Scientist: The target is cytochrome c from Neisseriaceae: MDTIRLLPALVAGLLYTAASAADTPQAANGQKIYESNCAACHGKKGEGRGAAFPPLFRSDYIMNKPHVLLHSMVKGINGPIKVNGKSYNGFMPATAISDADAAAVAAYIMTAFGNGGGTVTEKDVRQAKNKKP

The starting antibody Fv, numbered sequentially along each chain, is: VH: EVQLVQSGAEVKKPGSSVKVSCKASGYTFDSSGFSWVRQAPGQGLEWMGEIFPPMGKAYYAQKFQGRVTITADESTSTAYMELSSLRSEDTAVYYCARWVWLGNENVPYWGQGTLVTVSS VL: NFMLTQPHSVSESPGKTVTISCTRSSGNIGGSNVQWYQQRPGSAPTTVIYRGNKRPSGVPDRFSGSIDSSSNSASLTISGLKTEDEADYYCQSSDNTTFASVFGGGTKLTVL

Predicted complex (target, then binder):
Amino acid sequence: MDTIRLLPALVAGLLYTAASAADTPQAANGQKIYESNCAACHGKKGEGRGAAFPPLFRSDYIMNKPHVLLHSMVKGINGPIKVNGKSYNGFMPATAISDADAAAVAAYIMTAFGNGGGTVTEKDVRQAKNKKP
Amino acid sequence: EVQLVQSGAEVKKPGSSVKVSCKASGYTFDSSGFSWVRQAPGQGLEWMGEIFPPMGKAYYAQKFQGRVTITADESTSTAYMELSSLRSEDTAVYYCARWVWLGNENVPYWGQGTLVTVSS
Amino acid sequence: NFMLTQPHSVSESPGKTVTISCTRSSGNIGGSNVQWYQQRPGSAPTTVIYRGNKRPSGVPDRFSGSIDSSSNSASLTISGLKTEDEADYYCQSSDNTTFASVFGGGTKLTVL
Repeated sequence: MDTIRLLPALVAGLLYTAASAADTPQAANGQKIYESNCAACHGKKGEGRGAAFPPLFRSDYIMNKPHVLLHSMVKGINGPIKVNGKSYNGFMPATAISDADAAAVAAYIMTAFGNGGGTVTEKDVRQAKNKKP
Repeated sequence: EVQLVQSGAEVKKPGSSVKVSCKASGYTFDSSGFSWVRQAPGQGLEWMGEIFPPMGKAYYAQKFQGRVTITADESTSTAYMELSSLRSEDTAVYYCARWVWLGNENVPYWGQGTLVTVSS
Repeated sequence: NFMLTQPHSVSESPGKTVTISCTRSSGNIGGSNVQWYQQRPGSAPTTVIYRGNKRPSGVPDRFSGSIDSSSNSASLTISGLKTEDEADYYCQSSDNTTFASVFGGGTKLTVL
């Protein structure tokens, strides 16, 4: 006669599911987007690749500057930049993803890759899209 | 609830080593870094170094380079700090801290501290 | 590298407002995030301000942070002072090129 134990488990299961969906952090969503859109060039851990793809992990180019990261993503890069003392002259095309996805991946890069952290909003993305080079 | 739980107090002799642990819990996403900060009696906070578990590479304050080793186990959300060649001036409370995601806030939280006493 | 300079102590009466300064010696204070930590005697630090002016959940809105580029400083302002606010307060920021974290020397707040 286990009927009583099943009823509490069903109620707990429903509350657990609702709470989990409401608490998904921006950066967890950003990790998925990073792995799908960025990792092939910059590495799964943001380590970079050779002379063409600068690191995103502990990058002095973006450290505490989420606006620089966002501008690079939404406008692309064409020309020389210096990252952690090394020069990169590659081309990075603008990333064609939604404002919400751009904010999420930027929050992930800023926190998980040690670049000063913080939240990134869709407003920040729109501001980066409207800012001239 | 977010918790950073550190290992218990230790009494050490000069010349030995100490290893302090810090386990983070109370949230579902934990790829943010761990920092180690110490506080000698009556003194301020002093940064020792940090590690970001996805990369697994630690970074140290110049003062501690060569004596401190910071490691992390991403699967258990636990960081470790080992300080070698202990001296009496290493007597301090050792804190871990971590930037933690609570919903869409990314906020620094502190462990309770671990007293390390280095004496004769 | 840079230093963060705080006054050694400040005091003020309950119900009044206090401002604790944190002055950066070189580089731009606004170029990196500034945190403020409260440490009561015998306790671990807790975060009262992060990213210059944000409060974690549970921190009263009488705590506020600001950045002043002209003096190259950050400020923690506590209004409506309560005796429970008596603590040491530390500012913290980071070096954008070395990534080293830097703490201010701390400020002892006395509420009389």

Colleague: Every structure and binding effect here is predicted by computation, not measured.

Scientist: The first candidate is VH W101Y. This CDR-H3 tryptophan rests against target Pro25, Gln26, Ala27, Ala107 and Thr111. What does tyrosine do?

Colleague: It brings a large predicted loss, with no reliable placement of the binder. The smaller ring may span that patch less well in this design.

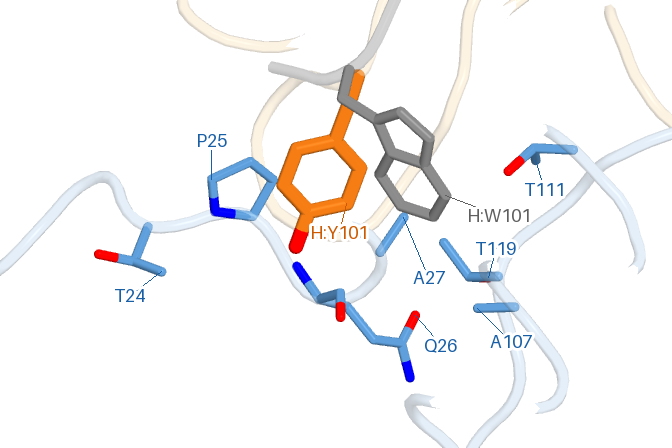
VH W101Y overlaid on the earlier pose near target Pro25, Gln26, Ala27, Ala107 and Thr111, with the old side chain gray, the new orange and target residues blue. Only one of the repeated predictions is pictured each time, with dashes for its possible hydrogen bonds; the discussion ignores those that don't recur across predictions.

Scientist: What about VL R51S? The CDR-L2 arginine touches target Gly118 and hydrogen-bonds to the Thr119 backbone.

Colleague: It ranks higher and becomes the incumbent. Serine only grazes those residues, VL Asn33 gains packing against target Asn64, and VH Asn104 loses its bond to the target's Gln26 backbone. These contacts don't readily explain the gain.

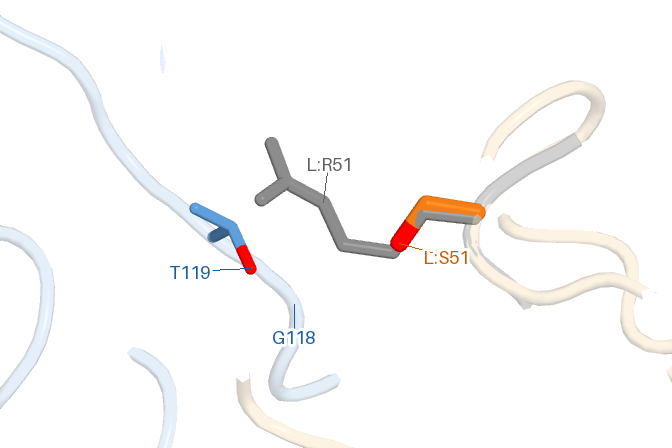
VL R51S beside target Gly118 and Thr119, with the old binder overlaid on the new pose.

Scientist: In CDR-H2, VH Glu50 forms a salt bridge with target Arg58. How does E50D fare?

Colleague: Predicted affinity falls sharply, and the binding geometry becomes uncertain. Aspartate keeps the charge but is a methylene shorter, so reach probably matters.

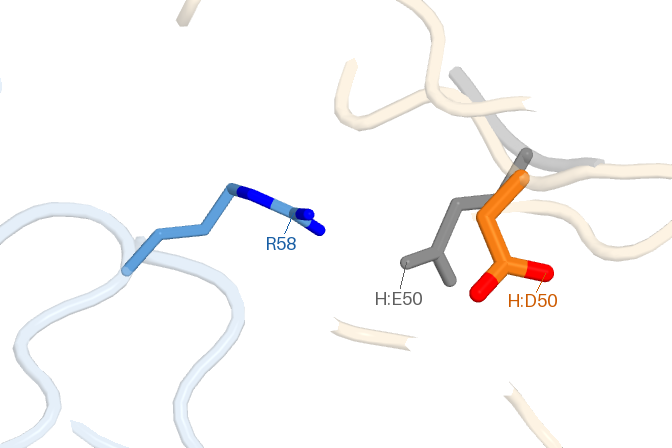
VH E50D near target Arg58, overlaid on the earlier pose.

Scientist: Take VH P54D/VL T97N. The CDR-H2 proline grazes target Lys45, and the CDR-L3 threonine grazes target Asp60.

Colleague: The pair ranks far lower. VH Asp54 makes a backbone hydrogen bond to Lys45, and VL Asn97 stays marginal. The binder shifts, losing VH Phe29's contact with target Ala28 and VL Ser94's bond to target Asn64. Neither replacement can be blamed alone.

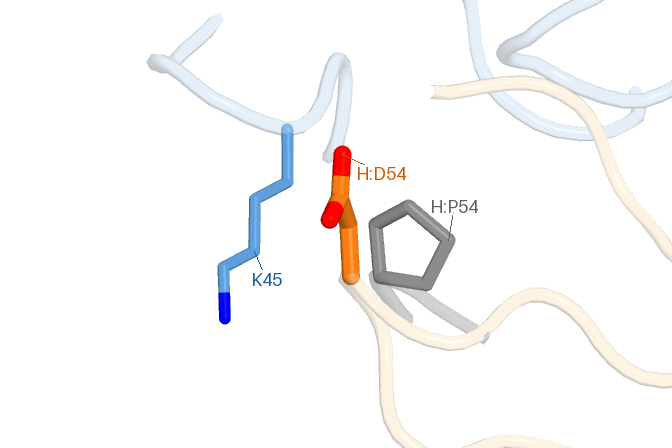
VH P54D beside target Lys45.

Scientist: And VH M55D? This CDR-H2 methionine lies against target Lys45, Glu47 and Phe57.

Colleague: It is computed to be strongly unfavorable, and no dependable complex emerges. Aspartate likely sacrifices nonpolar contact with Phe57 while bringing negative charge near Glu47.

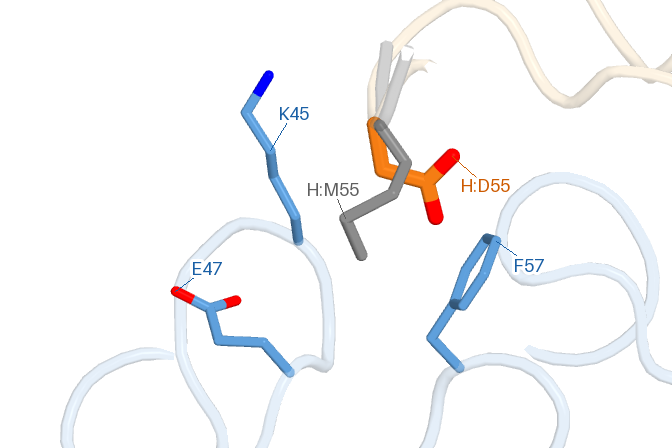
VH M55D near target Lys45, Glu47 and Phe57, overlaid on the earlier pose.

Scientist: Consider VH S31F/VL N33D. The CDR-H1 serine skims target Gln31, Tyr108 and Ala112. The CDR-L1 asparagine sits against target Asn64, hydrogen-bonding to it and to the Gly116 backbone.

Colleague: Together they are predicted to weaken binding greatly. The binder's position is unresolved, and this candidate alone can't separate the effects of added bulk and added charge.

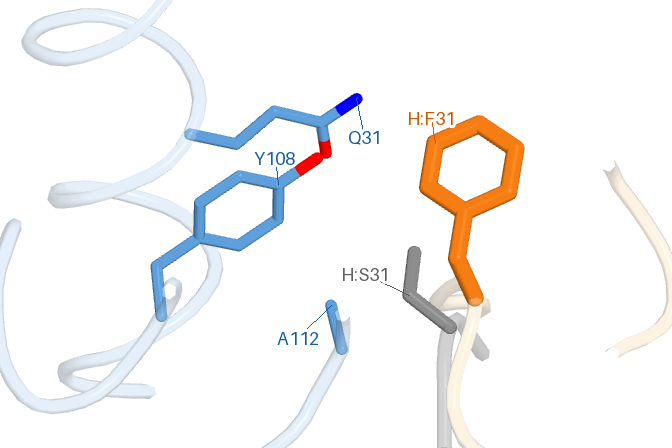
VH S31F near target Gln31, Tyr108 and Ala112, overlaid on the earlier pose.

Scientist: What does VL N33D do alone at those Asn64 and Gly116 contacts?

Colleague: It also ranks far lower, again without a trustworthy pose. Aspartate's side chain cannot donate hydrogen bonds, which may be the problem. It could account for the preceding loss, leaving the effect of VH S31F unknown.

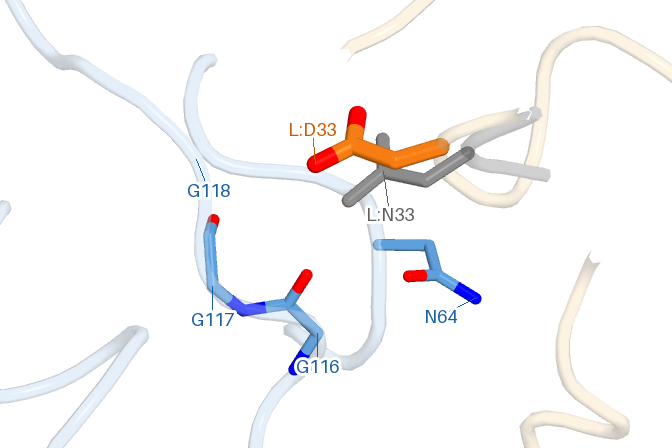
VL N33D near target Asn64 and Gly116, overlaid on the earlier pose.

Scientist: How about VH P54L, where proline scarcely reaches target Lys45?

Colleague: Predicted affinity rises, and it joins VL R51S in the incumbent. Leucine settles against target Lys45 and Phe113, probably covering nonpolar surface that proline leaves open.

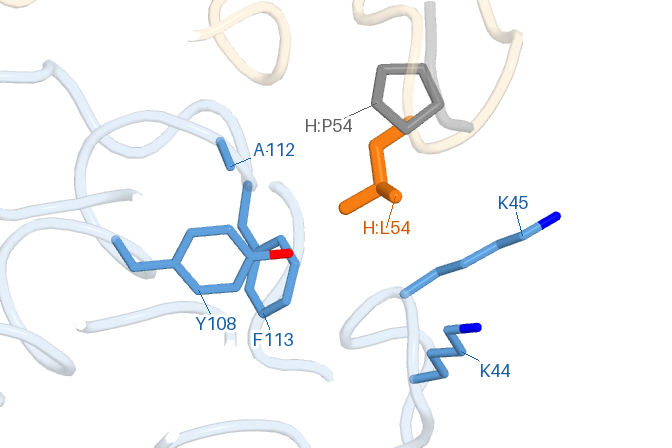
VH P54L among target Lys45, Tyr108 and Phe113.

Scientist: Next is VH S32Y/N106P. The CDR-H1 serine brushes target Thr111, while the CDR-H3 asparagine contacts Thr111 and Gly118.

Colleague: That gives a large predicted loss. Tyrosine meets target Thr111 and Ala112, and proline meets Ala107, Thr111 and Thr119. But the binder shifts, and the lost contacts include VH Leu54 with target Phe113 and VH Trp101 with Thr111. Extra bulk, a stiffer loop or both may disturb the fit.

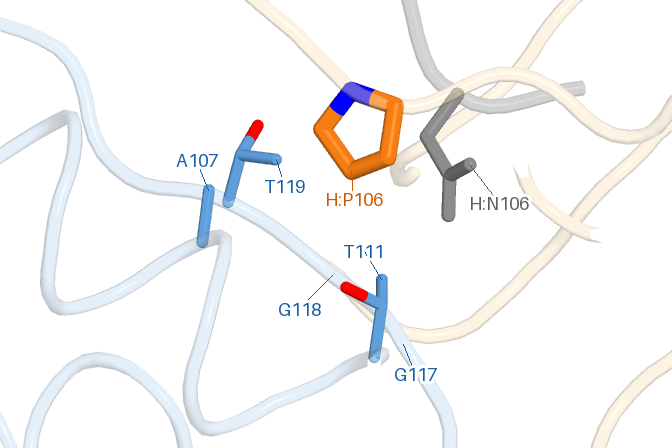
VH N106P near target Ala107, Thr111, Gly118 and Thr119.

Scientist: What of VH F52M/W99K? The CDR-H2 phenylalanine leans on target Phe57 and Gly114, and the CDR-H3 tryptophan skims Gly116 and Gly118.

Colleague: Predicted affinity falls steeply, with no convincing pose. Losing either aromatic side chain, or burying lysine's charge, could be responsible.

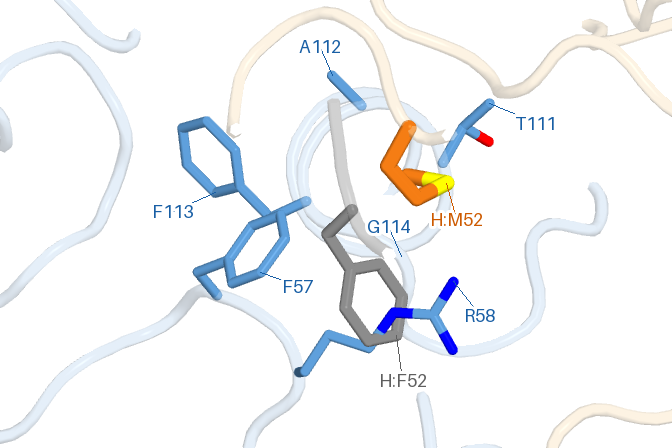
VH F52M near target Phe57, Arg58 and Gly114.

Scientist: VH W101Y comes up again, with tryptophan now contacting target Gln26, Ala27, Ala107 and Thr111. What happens here?

Colleague: It ranks about level, so the incumbent stays. Tyrosine contacts target Ala104 and Ala107 in a shifted pose. VH Trp99 and Asn106 gain contacts, perhaps offsetting losses such as VH Leu54's with target Phe113. The same replacement costs heavily in the starting design, so its effect depends on the surrounding sequence.

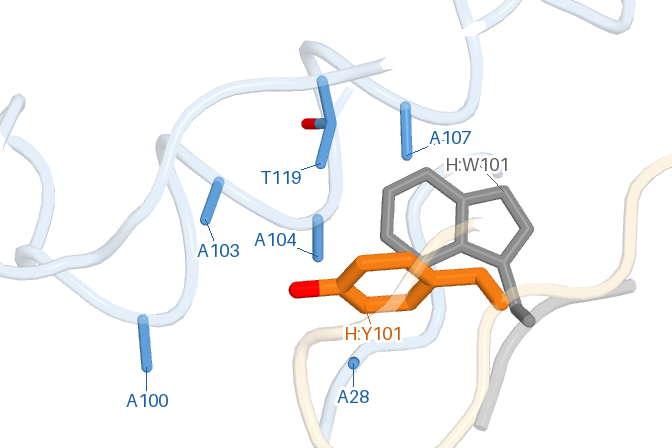
VH W101Y near target Ala104 and Ala107, with the old binder overlaid on the new pose.

Scientist: And VH L54I, where leucine touches target Lys45 and Phe113?

Colleague: Predicted binding is essentially unchanged, and leucine stays. Isoleucine keeps both contacts and adds target Phe57, suggesting that either branched hydrophobic side chain suits this spot.

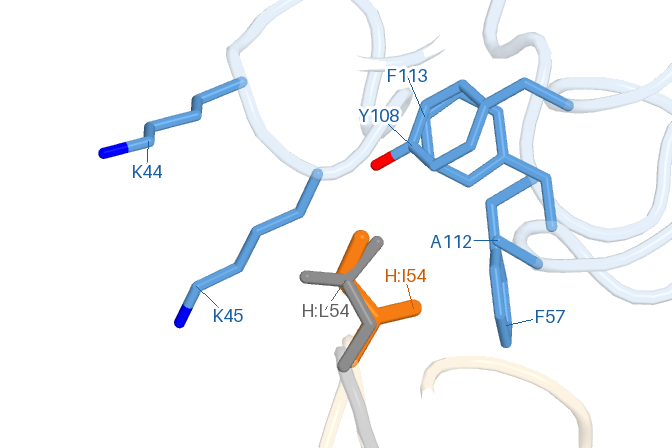
VH L54I among target Lys45, Phe57 and Phe113.

Scientist: In CDR-L3, VL Ser94 hydrogen-bonds to target Asn64. What does S94A do?

Colleague: It is computed to be unfavorable. Alanine bonds to Asn64 through its backbone, and VH Ser31 loses contact with target Ala112. The serine hydroxyl seems to offer something the backbone cannot replace.

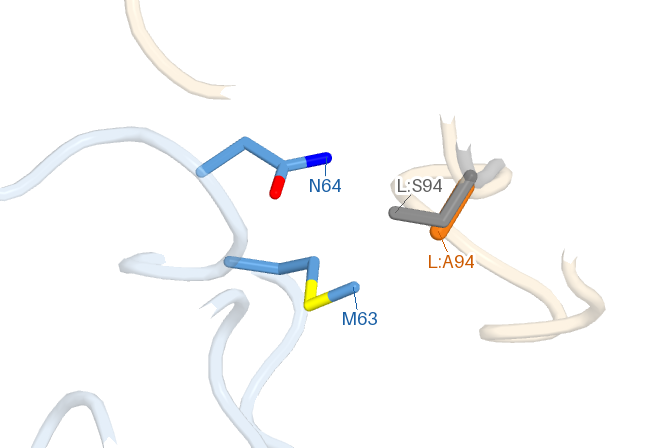
VL S94A beside target Met63 and Asn64.

Scientist: Consider VH Y59D/VL S32E. The CDR-H2 tyrosine lies against target Phe57 and Arg58, and the CDR-L1 serine brushes Asn64.

Colleague: The pair is predicted to strengthen binding and enters the incumbent. VH Asp59 forms a salt bridge with Arg58, while VL Glu32 rests on target Pro66 and hydrogen-bonds to His67. The pose shifts, adding contacts from VH Phe52, VH Trp99 and VL Tyr50 while shedding others. Both acids appear to find suitable partners, but their contributions can't be separated.

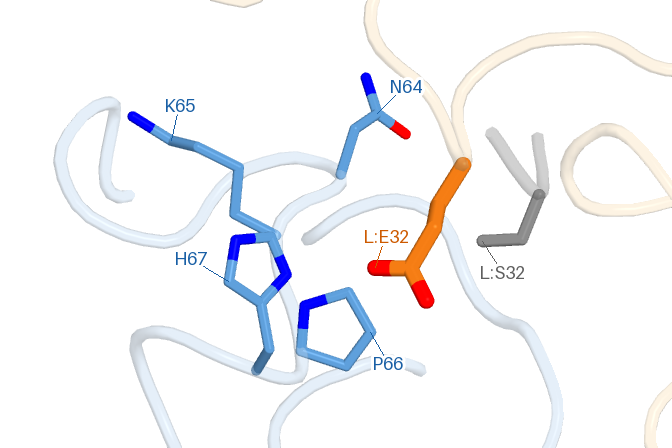
VL S32E near target Asn64, Pro66 and His67.

Scientist: How does VH F29E fare? This CDR-H1 phenylalanine covers target Ala27 and Ala28.

Colleague: It ranks far lower. Glutamate keeps only Ala28 as the binder moves. VH Leu102 reaches target Tyr16, but VH Met55 leaves target Glu47. A carboxylate is probably a poor match for those helical alanines.

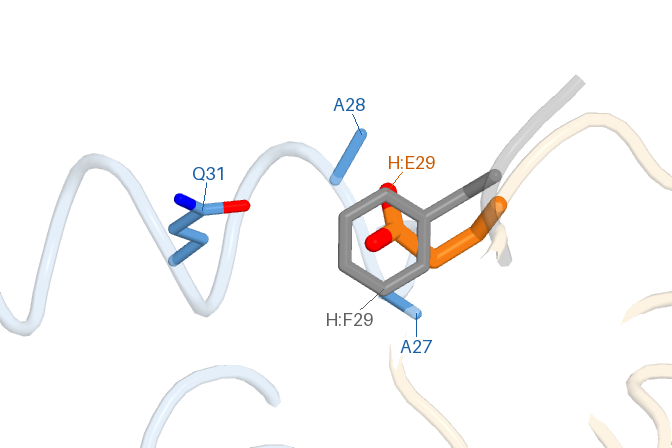
VH F29E near target Ala27, Ala28 and Gln31, with the old binder overlaid on the new pose.

Scientist: What about VL N33H? The asparagine still touches and hydrogen-bonds to target Asn64.

Colleague: Predicted affinity falls. Histidine contacts target Asn64 and Pro66 without that bond. In the shifted pose, VL Glu32 loses Pro66 and VL Tyr50 loses its packing against target Thr119. Alongside N33D, this suggests a preference for a compact, neutral amide.

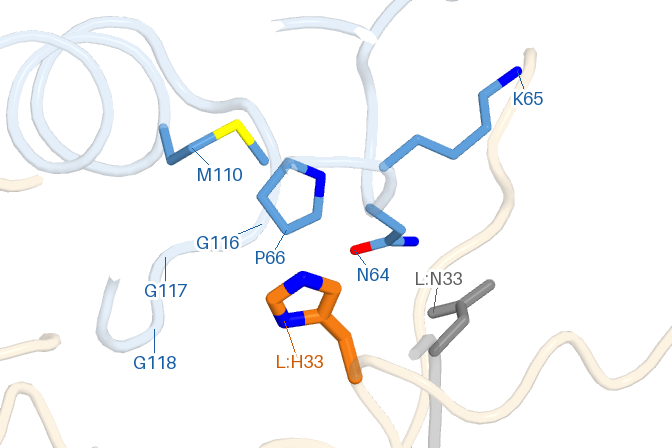
VL N33H near target Asn64, Pro66 and Gly116.

Scientist: And VL E32L/F99E? The glutamate engages target Pro66 and His67, and the CDR-L3 phenylalanine lies across target Arg58, Ser59, Asp60 and Met63.

Colleague: The predicted loss is large. Neither new residue holds a consistent target contact. The binder shifts, VL Asn33 loses its bond to target Asn64, and VH Phe52 and Met55 lose contacts too. Removing either the polar partner for His67 or the aromatic ring could contribute.

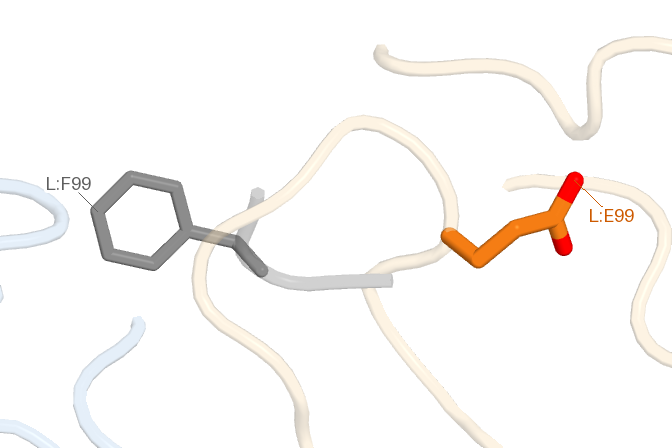
VL F99E, with the old binder overlaid on the new pose.

Scientist: Which design is best overall?

Colleague: The one carrying VH P54L/Y59D and VL S32E/R51S, which ranks far above the start and has a confidently predicted interface: VH: EVQLVQSGAEVKKPGSSVKVSCKASGYTFDSSGFSWVRQAPGQGLEWMGEIFPLMGKADYAQKFQGRVTITADESTSTAYMELSSLRSEDTAVYYCARWVWLGNENVPYWGQGTLVTVSS VL: NFMLTQPHSVSESPGKTVTISCTRSSGNIGGENVQWYQQRPGSAPTTVIYSGNKRPSGVPDRFSGSIDSSSNSASLTISGLKTEDEADYYCQSSDNTTFASVFGGGTKLTVL

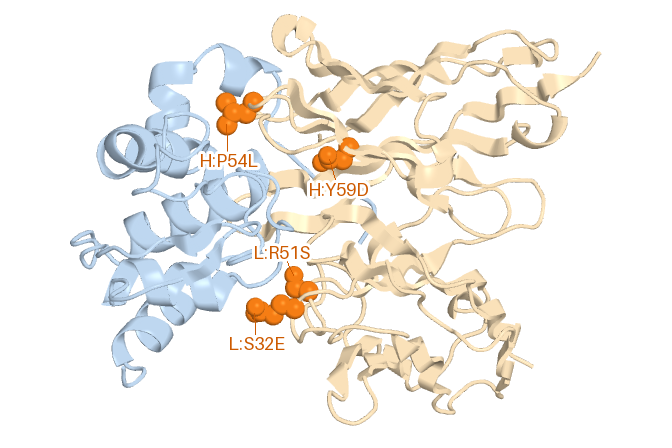
The final complex, with the target pale blue, the binder pale orange and side chains that differ from the start as orange spheres.

Scientist: So what does this target want from a binder?

Colleague: The predictions favor acidic partners for target Arg58, with glutamate's reach at VH 50. Aspartate at VH 59 is supported together with glutamate at VL 32, which faces target His67. Around target Lys45, Phe57 and Phe113, they favor nonpolar side chains: leucine or isoleucine at VH 54, methionine at VH 55 and probably phenylalanine at VH 52. Target Asn64 is best served by neutral hydrogen bonding from VL Asn33 and Ser94.

They also favor VH Phe29 over the target's helical alanines and serine rather than arginine at VL 51. VL Phe99 looks worth keeping, though it is never changed alone, and tryptophan is the safer choice at VH 101 because tyrosine's effect depends on context. They argue against acids at VH 29, VH 55 and VL 33, histidine at VL 33, and shortening VH Glu50.